# Tuning an antibody against an integrase DNA-binding domain

The target is an integrase arm-type DNA-binding domain-containing protein from Avibacterium: MARKTQQLTDTQIKKAKAGEKVISLSDGGGLYLQIELSGTKTWLFKYAKPYTKKRTNKTIGNYPTITLAQARTNHSLITQIKVQLERA

The starting antibody Fv, numbered sequentially along each chain: VH: QVQLVQSGGGLVQPGGSLRVSCAASGFTSTINYMDWVRQAPGKGFEWVGRSDDNLPDETTEYAASVRGRFTISRHTSEDLLYLELNTVKTEDTAVYFCARGDDKPSSDSDHSEVFEIWGQGTMVTVSS VL: DIQMTQSPSSVSASVGDRVIITCRASQGIDNDLAWYQQKPGRAPRLLIYDASTLQSGVPSRFSGRGSGTEFTLTINSLQPEDFATYYCQQDYKLPLTFGGGTKVEIK

Predicted complex (target, then binder):
């Protein structure tokens, strides 16, 4: 499936602020950054449930602890981060 | 100001084709999905289909009544969504709305699939 | 497909009245229900989502209740601007489906 949404840049992420409402910035492929009123930036993975087709999401982690590059490699990288932190 | 502005539509004969358009403006969240919903004169609503480019697999779903005859497509450079009505029938006569929800934050799970923002509607009349 | 049945199909009421509109789903839909208001020649306006959550900018005289298969929209103290047609919509699964509407008319 061709992606229609332009991917995010680090500059866009750093500049992004919620106003009066939470906003969502898509990176395509189900990945998006949610910016809360508090300023917290959270990576989420959006997908459609297999039967109902209702859209749902899973939390990946917070920016900048999880970088844009890391969020794009979400599952494998999150596992690597957990392994590294457990050794420390 | 957030809005959806529609264009196209009009009169078409059964078996014919036409296109309706929906342009999005003023959104602060990335525009990544939109639905088409229609309302026959004096009737209630029927969901027609959806396009959501921010899903990992596939993005386009259709109501059974239009599947194979209608096509939803997107022009990425202009935040434009199209509904192409082909092989139209008299029962396709309706006002066609584009609509979307604001991706409301959920603490952990399901998105509400409701329509906060609507276009003004475009009349399509299928008449012999 | 999930069938949504609204009742009544119309109601005549006076300013200040309490109006209750019912929506029934043909199967359980948890709290995945929205209510819309539509005036002639206009696009609908979202009033309530997730069965009971009031949309921003909607007056508090509107409220929603229910879960599973039975849902109600209540308008407390009807105002002149509330004369319209009201629709429920389930968002539990595709295809999204709507109730047949309830027209609220001036008595």
């Amino acid at each position: 499936m061709a992606r229609k949404t332009q991917q995010l840049t680090d500059t866009q992420i750093k500049k992004a602020k919620a106003g009066e409402k939470v906003i969502s910035l898509s990176d395509g492929g189900g990945l998006y950054l949610q910016i809360e009123l508090s300023g917290t930036k959270t990576w989420l993975f959006k997908y459609a449930k297999p039967y109902t087709k209702k859209r749902t999401n899973k939390t990946i982690g917070n920016y900048p602890t999880i970088t844009l590059a890391q969020a794009r490699t979400n599952h494998s990288l999150i596992t690597q981060i957990k392994v590294q932190l457990e050794r420390a | 100001q957030v809005q959806l502005v529609q264009s196209g539509g009009g009169l078409v004969q059964p078996g014919g084709s036409l296109r309706v358009s929906c342009a999005a403006s003023g959104f602060t969240s990335t525009i990544n999905y939109m639905d088409w919903v229609r309302q026959a004169p004096g009737k209630g609503f029927e969901w027609v289909g959806r396009s959501d480019d921010n899903l990992p697999d596939e993005t386009t779903e259709y109501a059974a009544s239009v599947r194979g005859r209608f096509t939803i497509s997107r022009h990425t450079s202009e935040d434009l969504l199209y509904l192409e009505l082909n092989t139209v029938k008299t029962e396709d006569t309706a006002v066609y709305f584009c609509a979307r929800g604001d991706d409301k934050p959920s603490s952990d799970s399901d998105h509400s699939e409701v329509f906060e923002i609507w276009g003004q509607g475009t009349m399509v009349t299928v008449s012999s | 497909d999930i069938q949504m049945t609204q009742s009544p199909s119309s109601v005549s009421a006076s300013v200040g009245d309490r109006v209750i509109i019912t929506c029934r789903a043909s199967q359980g839909i948890d709290n995945d229900l929205a209510w819309y208001q539509q005036k002639p020649g206009r696009a609908p306006r979202l009033l309530i989502y997730d069965a009971s959550t009031l949309q921003s900018g909607v007056p508090s005289r509107f409220s929603g209740r229910g879960s599973g298969t039975e849902f109600t929209l209540t308008i407390n103290s009807l105002q002149p601007e509330d004369f319209a047609t009201y629709y429920c919509q389930q968002d539990y699964k595709l295809p999204l489906t709507f109730g047949g509407g309830t027209k609220v008319e001036i008595k």

All structures and outcomes here are computed, not measured.

## The heavy-chain loops

Problem: Are heavy-chain asparagine 54 to threonine and serine 109 to tyrosine worth keeping in the starting design, our initial reference?

Solution: No, predicted binding declines. In the reference, Asn54 hydrogen-bonds to target Ser26, and the Ser109 backbone to target Thr56 and Asn57. The candidate cannot be placed reliably, so its contacts offer no explanation.

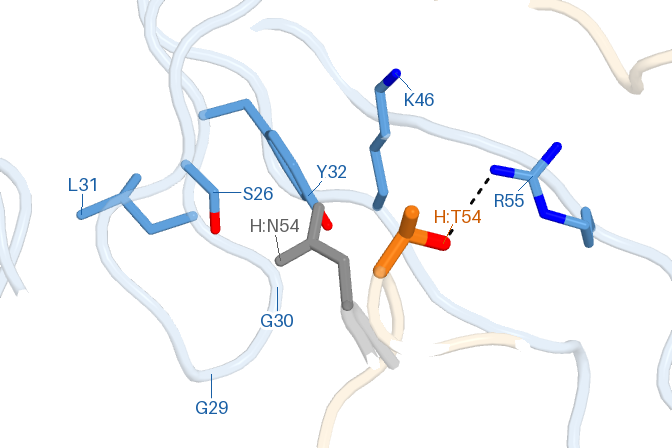
Heavy-chain asparagine 54 to threonine near target Ser26 and Tyr32, with the old side chain gray, the new one orange and target residues blue. Each close-up shows one of several predicted models, with close polar atoms joined by dashes; the text counts only contacts that most of the models share.

Problem: Are heavy-chain arginine 50 to lysine and serine 109 to tyrosine predicted to make a tighter or looser binder?

Solution: Far looser, by prediction. Arg50 sits near the like-charged target Arg55, and lysine keeps that charge. Again no dependable pose emerges. Bulky Tyr109, common to both candidates, is a suspect, though never tested alone.

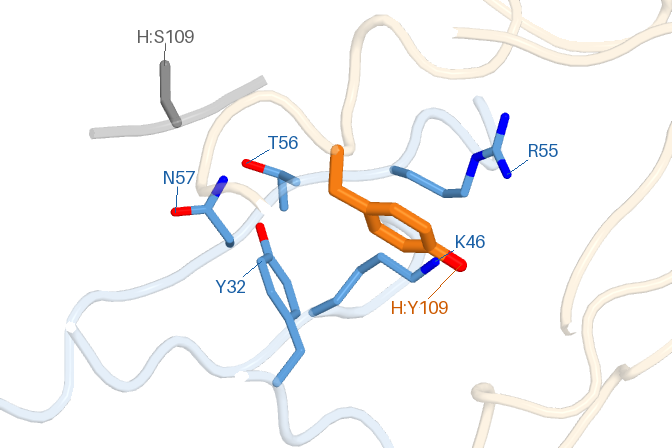
Heavy-chain serine 109 to tyrosine, laid onto the earlier pose near target Thr56 and Asn57.

Problem: Would heavy-chain threonine 28 to histidine, threonine 30 to asparagine and arginine 50 to serine weaken or strengthen predicted binding?

Solution: They are expected to weaken it. Ser50 replaces repulsion with a hydrogen bond to target Arg55, while His28 remains peripheral. But the pose shifts, and Asn30 loses threonine's hydrogen bonds to the backbone of target Ser24 and Ser26. Heavy-chain Ser29 also releases target Ser24, and heavy-chain Asp52 loses its salt bridge to Arg55. These losses probably outweigh the relief.

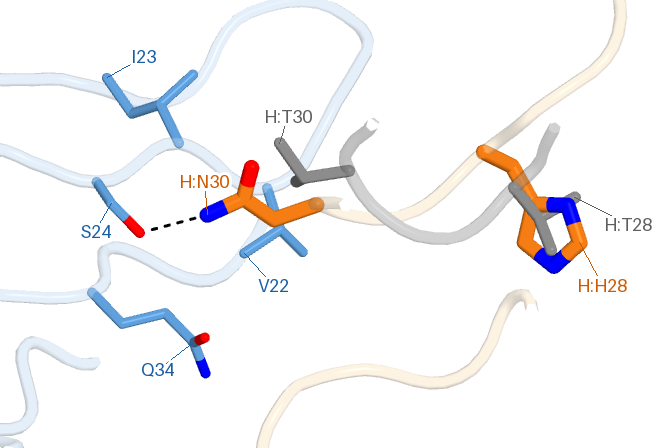
Heavy-chain threonine 30 to asparagine and threonine 28 to histidine near target Ile23 and Ser24, with the old binder laid onto the new pose.

Problem: Do heavy-chain aspartate 52 to methionine and aspartate 108 to leucine compromise recognition?

Solution: Yes, predicted recognition suffers badly, with no trustworthy pose. Asp108 only grazes target Asn57, but Asp52 forms salt bridges with target Lys46 and Arg55. Neutral methionine cannot, making it the likelier cause.

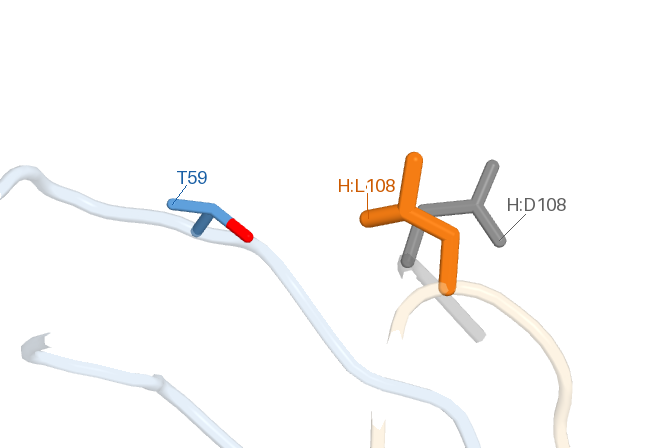
Heavy-chain aspartate 108 to leucine near target Thr59.

Problem: Are heavy-chain leucine 55 to methionine and aspartate 57 to leucine worth adopting?

Solution: Not especially; predicted binding barely changes, so the reference stays. Met55 keeps leucine's packing against target Lys46, Tyr47 and Arg55 and adds Ala48. Leu57 reaches target Val83, where aspartate had no steady partner. The extra hydrophobic contact seems merely tolerated.

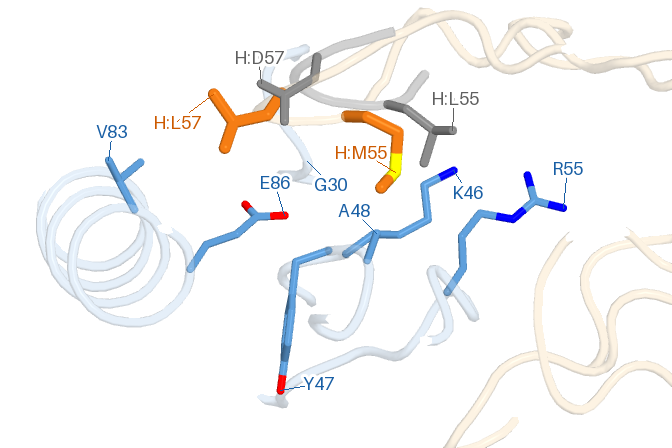
Heavy-chain leucine 55 to methionine and aspartate 57 to leucine near target Tyr47, Ala48 and Val83.

## Around the target's basic strands

Problem: With heavy-chain aspartate 110 to arginine and light-chain tyrosine 92 to tryptophan, is modelled binding tighter or looser?

Solution: Looser, the model says. Asp110 forms a salt bridge with target Lys49, hydrogen-bonds to Thr56 and rests against Lys54. Arginine forfeits these and puts positive charge beside Lys54. Trp92, like tyrosine, only brushes the target, so the charge reversal is probably responsible.

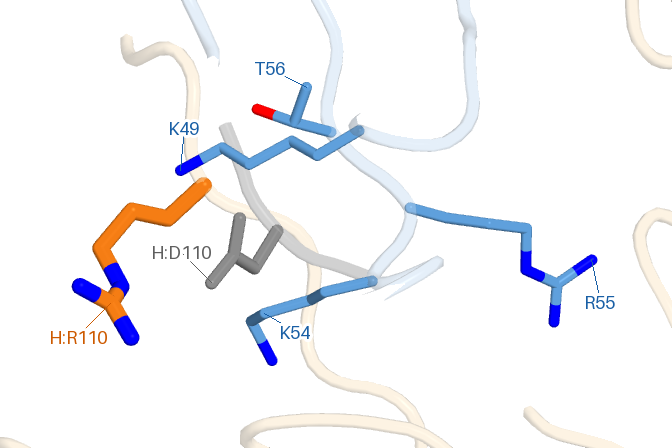
Heavy-chain aspartate 110 to arginine near target Lys49, Lys54 and Thr56.

Problem: Would heavy-chain aspartate 53 to asparagine and histidine 111 to glutamate make predicted binding weaker or stronger?

Solution: Stronger, by prediction, and this candidate becomes the reference. Glu111 preserves histidine's hydrogen bonds to target Lys54, Arg55 and Asn57 and adds salt bridges to Lys46 and Arg55, although heavy-chain Asp52 and Glu113 lose theirs to Lys46 and Arg55, respectively. Position 53 skims target Thr5 either way, so the gain plausibly comes from a better-placed acid.

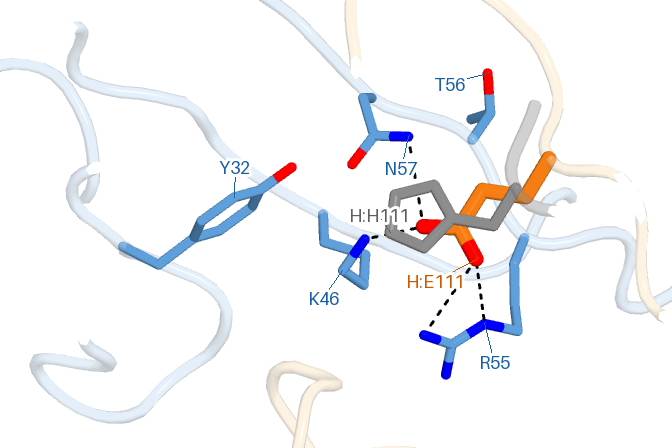
Heavy-chain histidine 111 to glutamate near target Lys46, Arg55 and Asn57.

Problem: Do heavy-chain phenylalanine 27 to tyrosine and light-chain tyrosine 92 to glutamate compromise recognition?

Solution: No, predicted recognition is essentially unaffected, and neither swap is kept. Position 27 loses only a faint touch on target Met1. Glu92, like tyrosine, grazes target Thr52 and Lys54 and forms no salt bridge. Negative charge apparently needs precise placement to help.

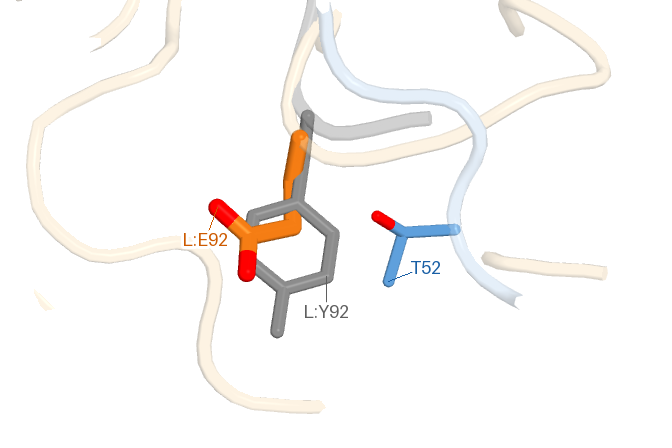
Light-chain tyrosine 92 to glutamate near target Thr52.

Problem: Should we keep heavy-chain aspartate 110 to leucine and light-chain aspartate 91 to tryptophan?

Solution: No, predicted binding falls sharply, and the pose becomes uncertain. Asp110 pairs with target Lys49, and Asp91 with target Lys54. Hydrophobic replacements cannot form those salt bridges, a likely explanation, though we cannot divide the blame.

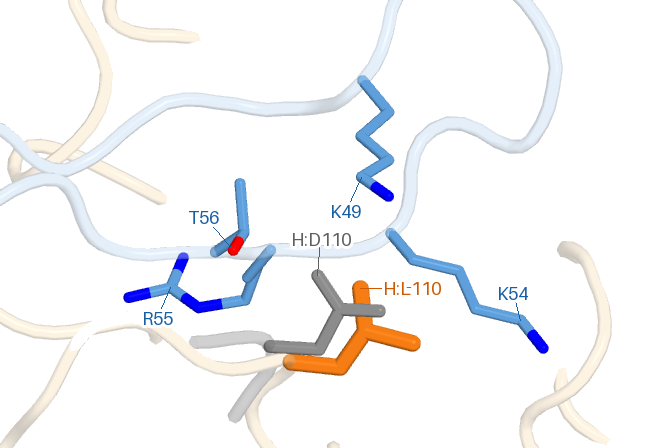
Heavy-chain aspartate 110 to leucine near target Lys49, Lys54 and Thr56.

Problem: Do heavy-chain proline 56 to isoleucine and aspartate 110 to serine tighten or loosen computed binding?

Solution: They are predicted to loosen it. Ile56 retains proline's packing on target Phe45 and Tyr47, reaches Thr79, and gains backbone hydrogen bonds to Gly29 and Lys46. Ser110 still lies against target Lys54 but loses the links to Lys49 and Thr56. That loss may dominate, though removing proline's rigidity could also cost something.

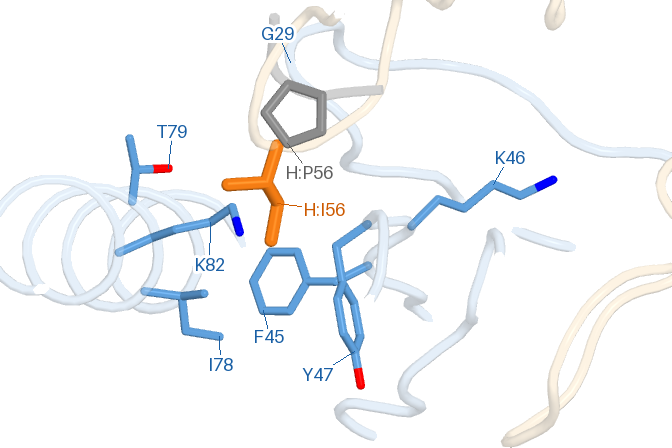
Heavy-chain proline 56 to isoleucine near target Gly29, Phe45 and Tyr47.

Problem: Is predicted binding weaker or stronger with heavy-chain glutamate 111 to serine, heavy-chain glutamate 113 to serine and light-chain aspartate 32 to tyrosine?

Solution: Weaker, as computed. Ser111 keeps the hydrogen bonds but loses the salt bridges to target Lys46 and Arg55. Ser113 largely withdraws from target Lys54 and Arg55, and light-chain Tyr32 trades a salt bridge with Lys54 for packing. Heavy-chain Asp103 steps in to pair with Lys46 and Arg55, apparently without making up the loss.

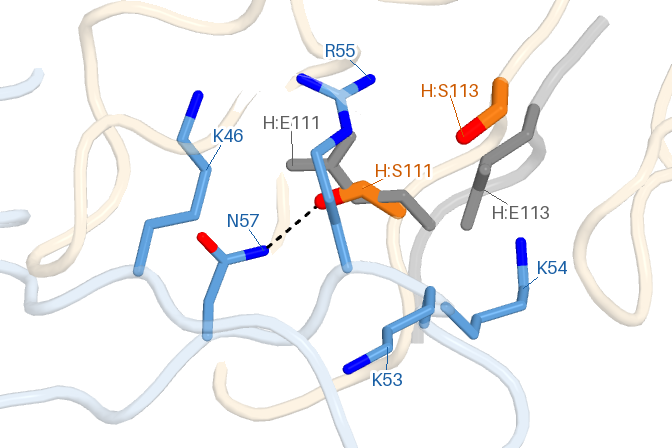
Heavy-chain glutamates 111 and 113 to serine near target Lys46, Lys54 and Arg55.

## The rim and the centre

Problem: Do heavy-chain threonine 28 to arginine and light-chain lysine 93 to serine compromise recognition?

Solution: No, predicted recognition improves, and both swaps enter the reference. Where threonine hardly meets target Ile23, the longer Arg28 lies against it and hydrogen-bonds to the backbone of target Lys17. Ser93 keeps lysine's contact with target Thr52 while removing positive charge near a lysine-rich stretch. Either swap could be helping.

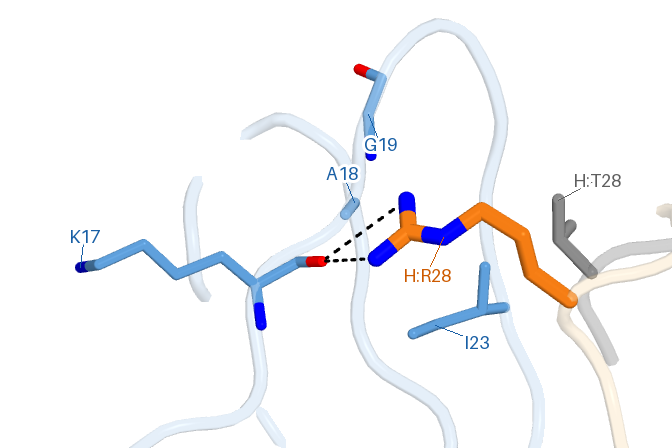
Heavy-chain threonine 28 to arginine near target Lys17 and Ile23.

Problem: Are heavy-chain aspartate 103 to phenylalanine and proline 105 to tryptophan worth keeping?

Solution: Not particularly; predicted binding is about level, and the reference stands. Both original residues rest on target Val22. Both replacements meet target Ser24 instead, with Trp105 also covering Gln34, Leu44 and Lys46. Heavy-chain Ser106 exchanges its backbone hydrogen bond to target Gln34 for one to Asn57. The bulk seems to rearrange contacts without net benefit.

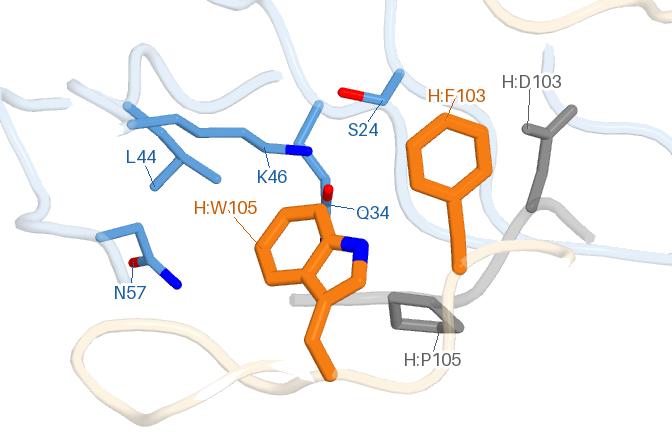
Heavy-chain proline 105 to tryptophan and aspartate 103 to phenylalanine near target Ser24, Gln34 and Leu44, with the old binder laid onto the new pose.

Problem: Are heavy-chain glutamate 58 to tryptophan and aspartate 110 to tryptophan expected to make a tighter or looser binder?

Solution: Much looser, as modelled. Position 58 touches target Lys4 either way. Trp110 lies against target Lys49 and Lys54 but lacks the salt bridge and the hydrogen bond to Thr56. Every candidate replacing Asp110 fares worse, suggesting that its carboxylate matters, although each carries another swap.

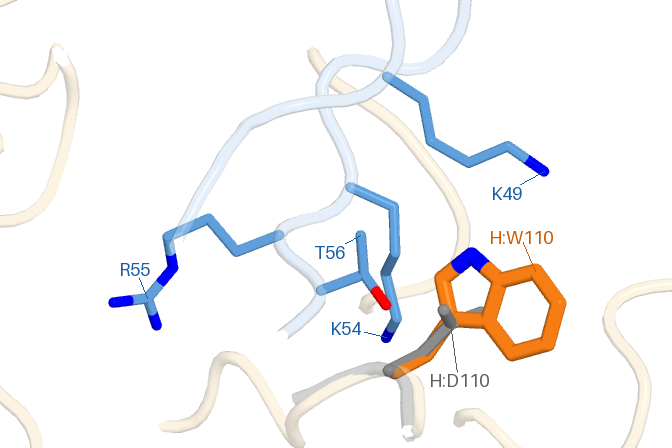
Heavy-chain aspartate 110 to tryptophan near target Lys49, Lys54 and Thr56.

Problem: Would heavy-chain asparagine 32 to aspartate, heavy-chain asparagine 54 to glycine and light-chain tyrosine 92 to glutamine weaken or strengthen modelled binding?

Solution: They are predicted to strengthen it, so all are kept. Asn32 only skims target Arg55, whereas Asp32 forms a salt bridge with it and hydrogen-bonds to target Tyr32. Gly54 gives up a hydrogen bond to target Thr5, but its backbone holds on to Gly30 and adds a bond to Tyr32. Light-chain Gln92 eases off target Thr52. The new charge pair is a plausible contributor, though no swap is isolated.

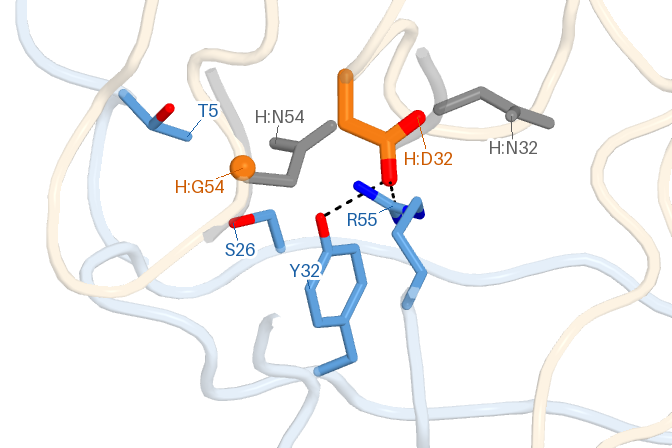
Heavy-chain asparagine 54 to glycine and asparagine 32 to aspartate near target Thr5, Tyr32 and Arg55.

## The whole interface

This candidate is the best overall, with a confidently modelled interface and far better predicted binding than the start. It carries heavy-chain Arg28, Asp32, Asn53, Gly54 and Glu111, and light-chain Gln92 and Ser93.

Its sequence: VH: QVQLVQSGGGLVQPGGSLRVSCAASGFRSTIDYMDWVRQAPGKGFEWVGRSDNGLPDETTEYAASVRGRFTISRHTSEDLLYLELNTVKTEDTAVYFCARGDDKPSSDSDESEVFEIWGQGTMVTVSS VL: DIQMTQSPSSVSASVGDRVIITCRASQGIDNDLAWYQQKPGRAPRLLIYDASTLQSGVPSRFSGRGSGTEFTLTINSLQPEDFATYYCQQDQSLPLTFGGGTKVEIK

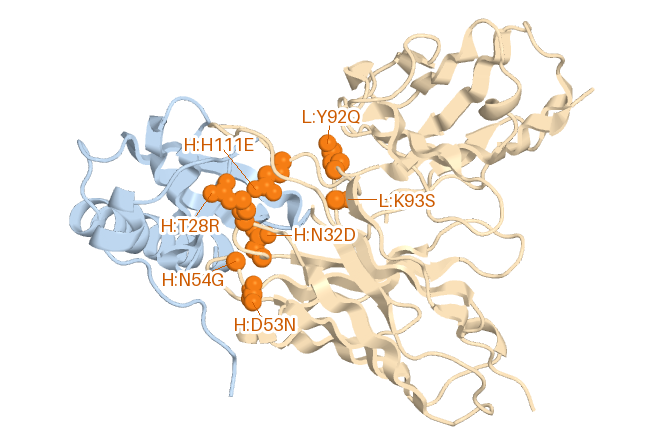
The final complex, with the target pale blue, the binder pale orange and side chains that differ from the start as orange spheres.

What does this target want? The predictions chiefly favor acids placed against its basic residues: heavy-chain Asp32, Asp52 and Glu111 at Arg55, Glu111 also at Lys46, heavy-chain Asp110 at Lys49, and heavy-chain Glu113 and light-chain Asp91 at Lys54.

Around these, the favored design uses small polar heavy-chain residues: Ser29 and Thr30 along target Ser24 and Ser26, and Ser109 against target Thr56 and Asn57. Heavy-chain Leu55 and Pro56 supply hydrophobic packing around target Tyr47, Gly54 binds through its backbone, and the long Arg28 reaches the backbone of target Lys17.

The predictions argue against neutralizing or reversing the paired acids, especially heavy-chain Asp110, and more tentatively against bulk at heavy-chain position 109 or disturbing Thr30. Extra hydrophobic surface and loosely placed negative charge bring no evident predicted gain.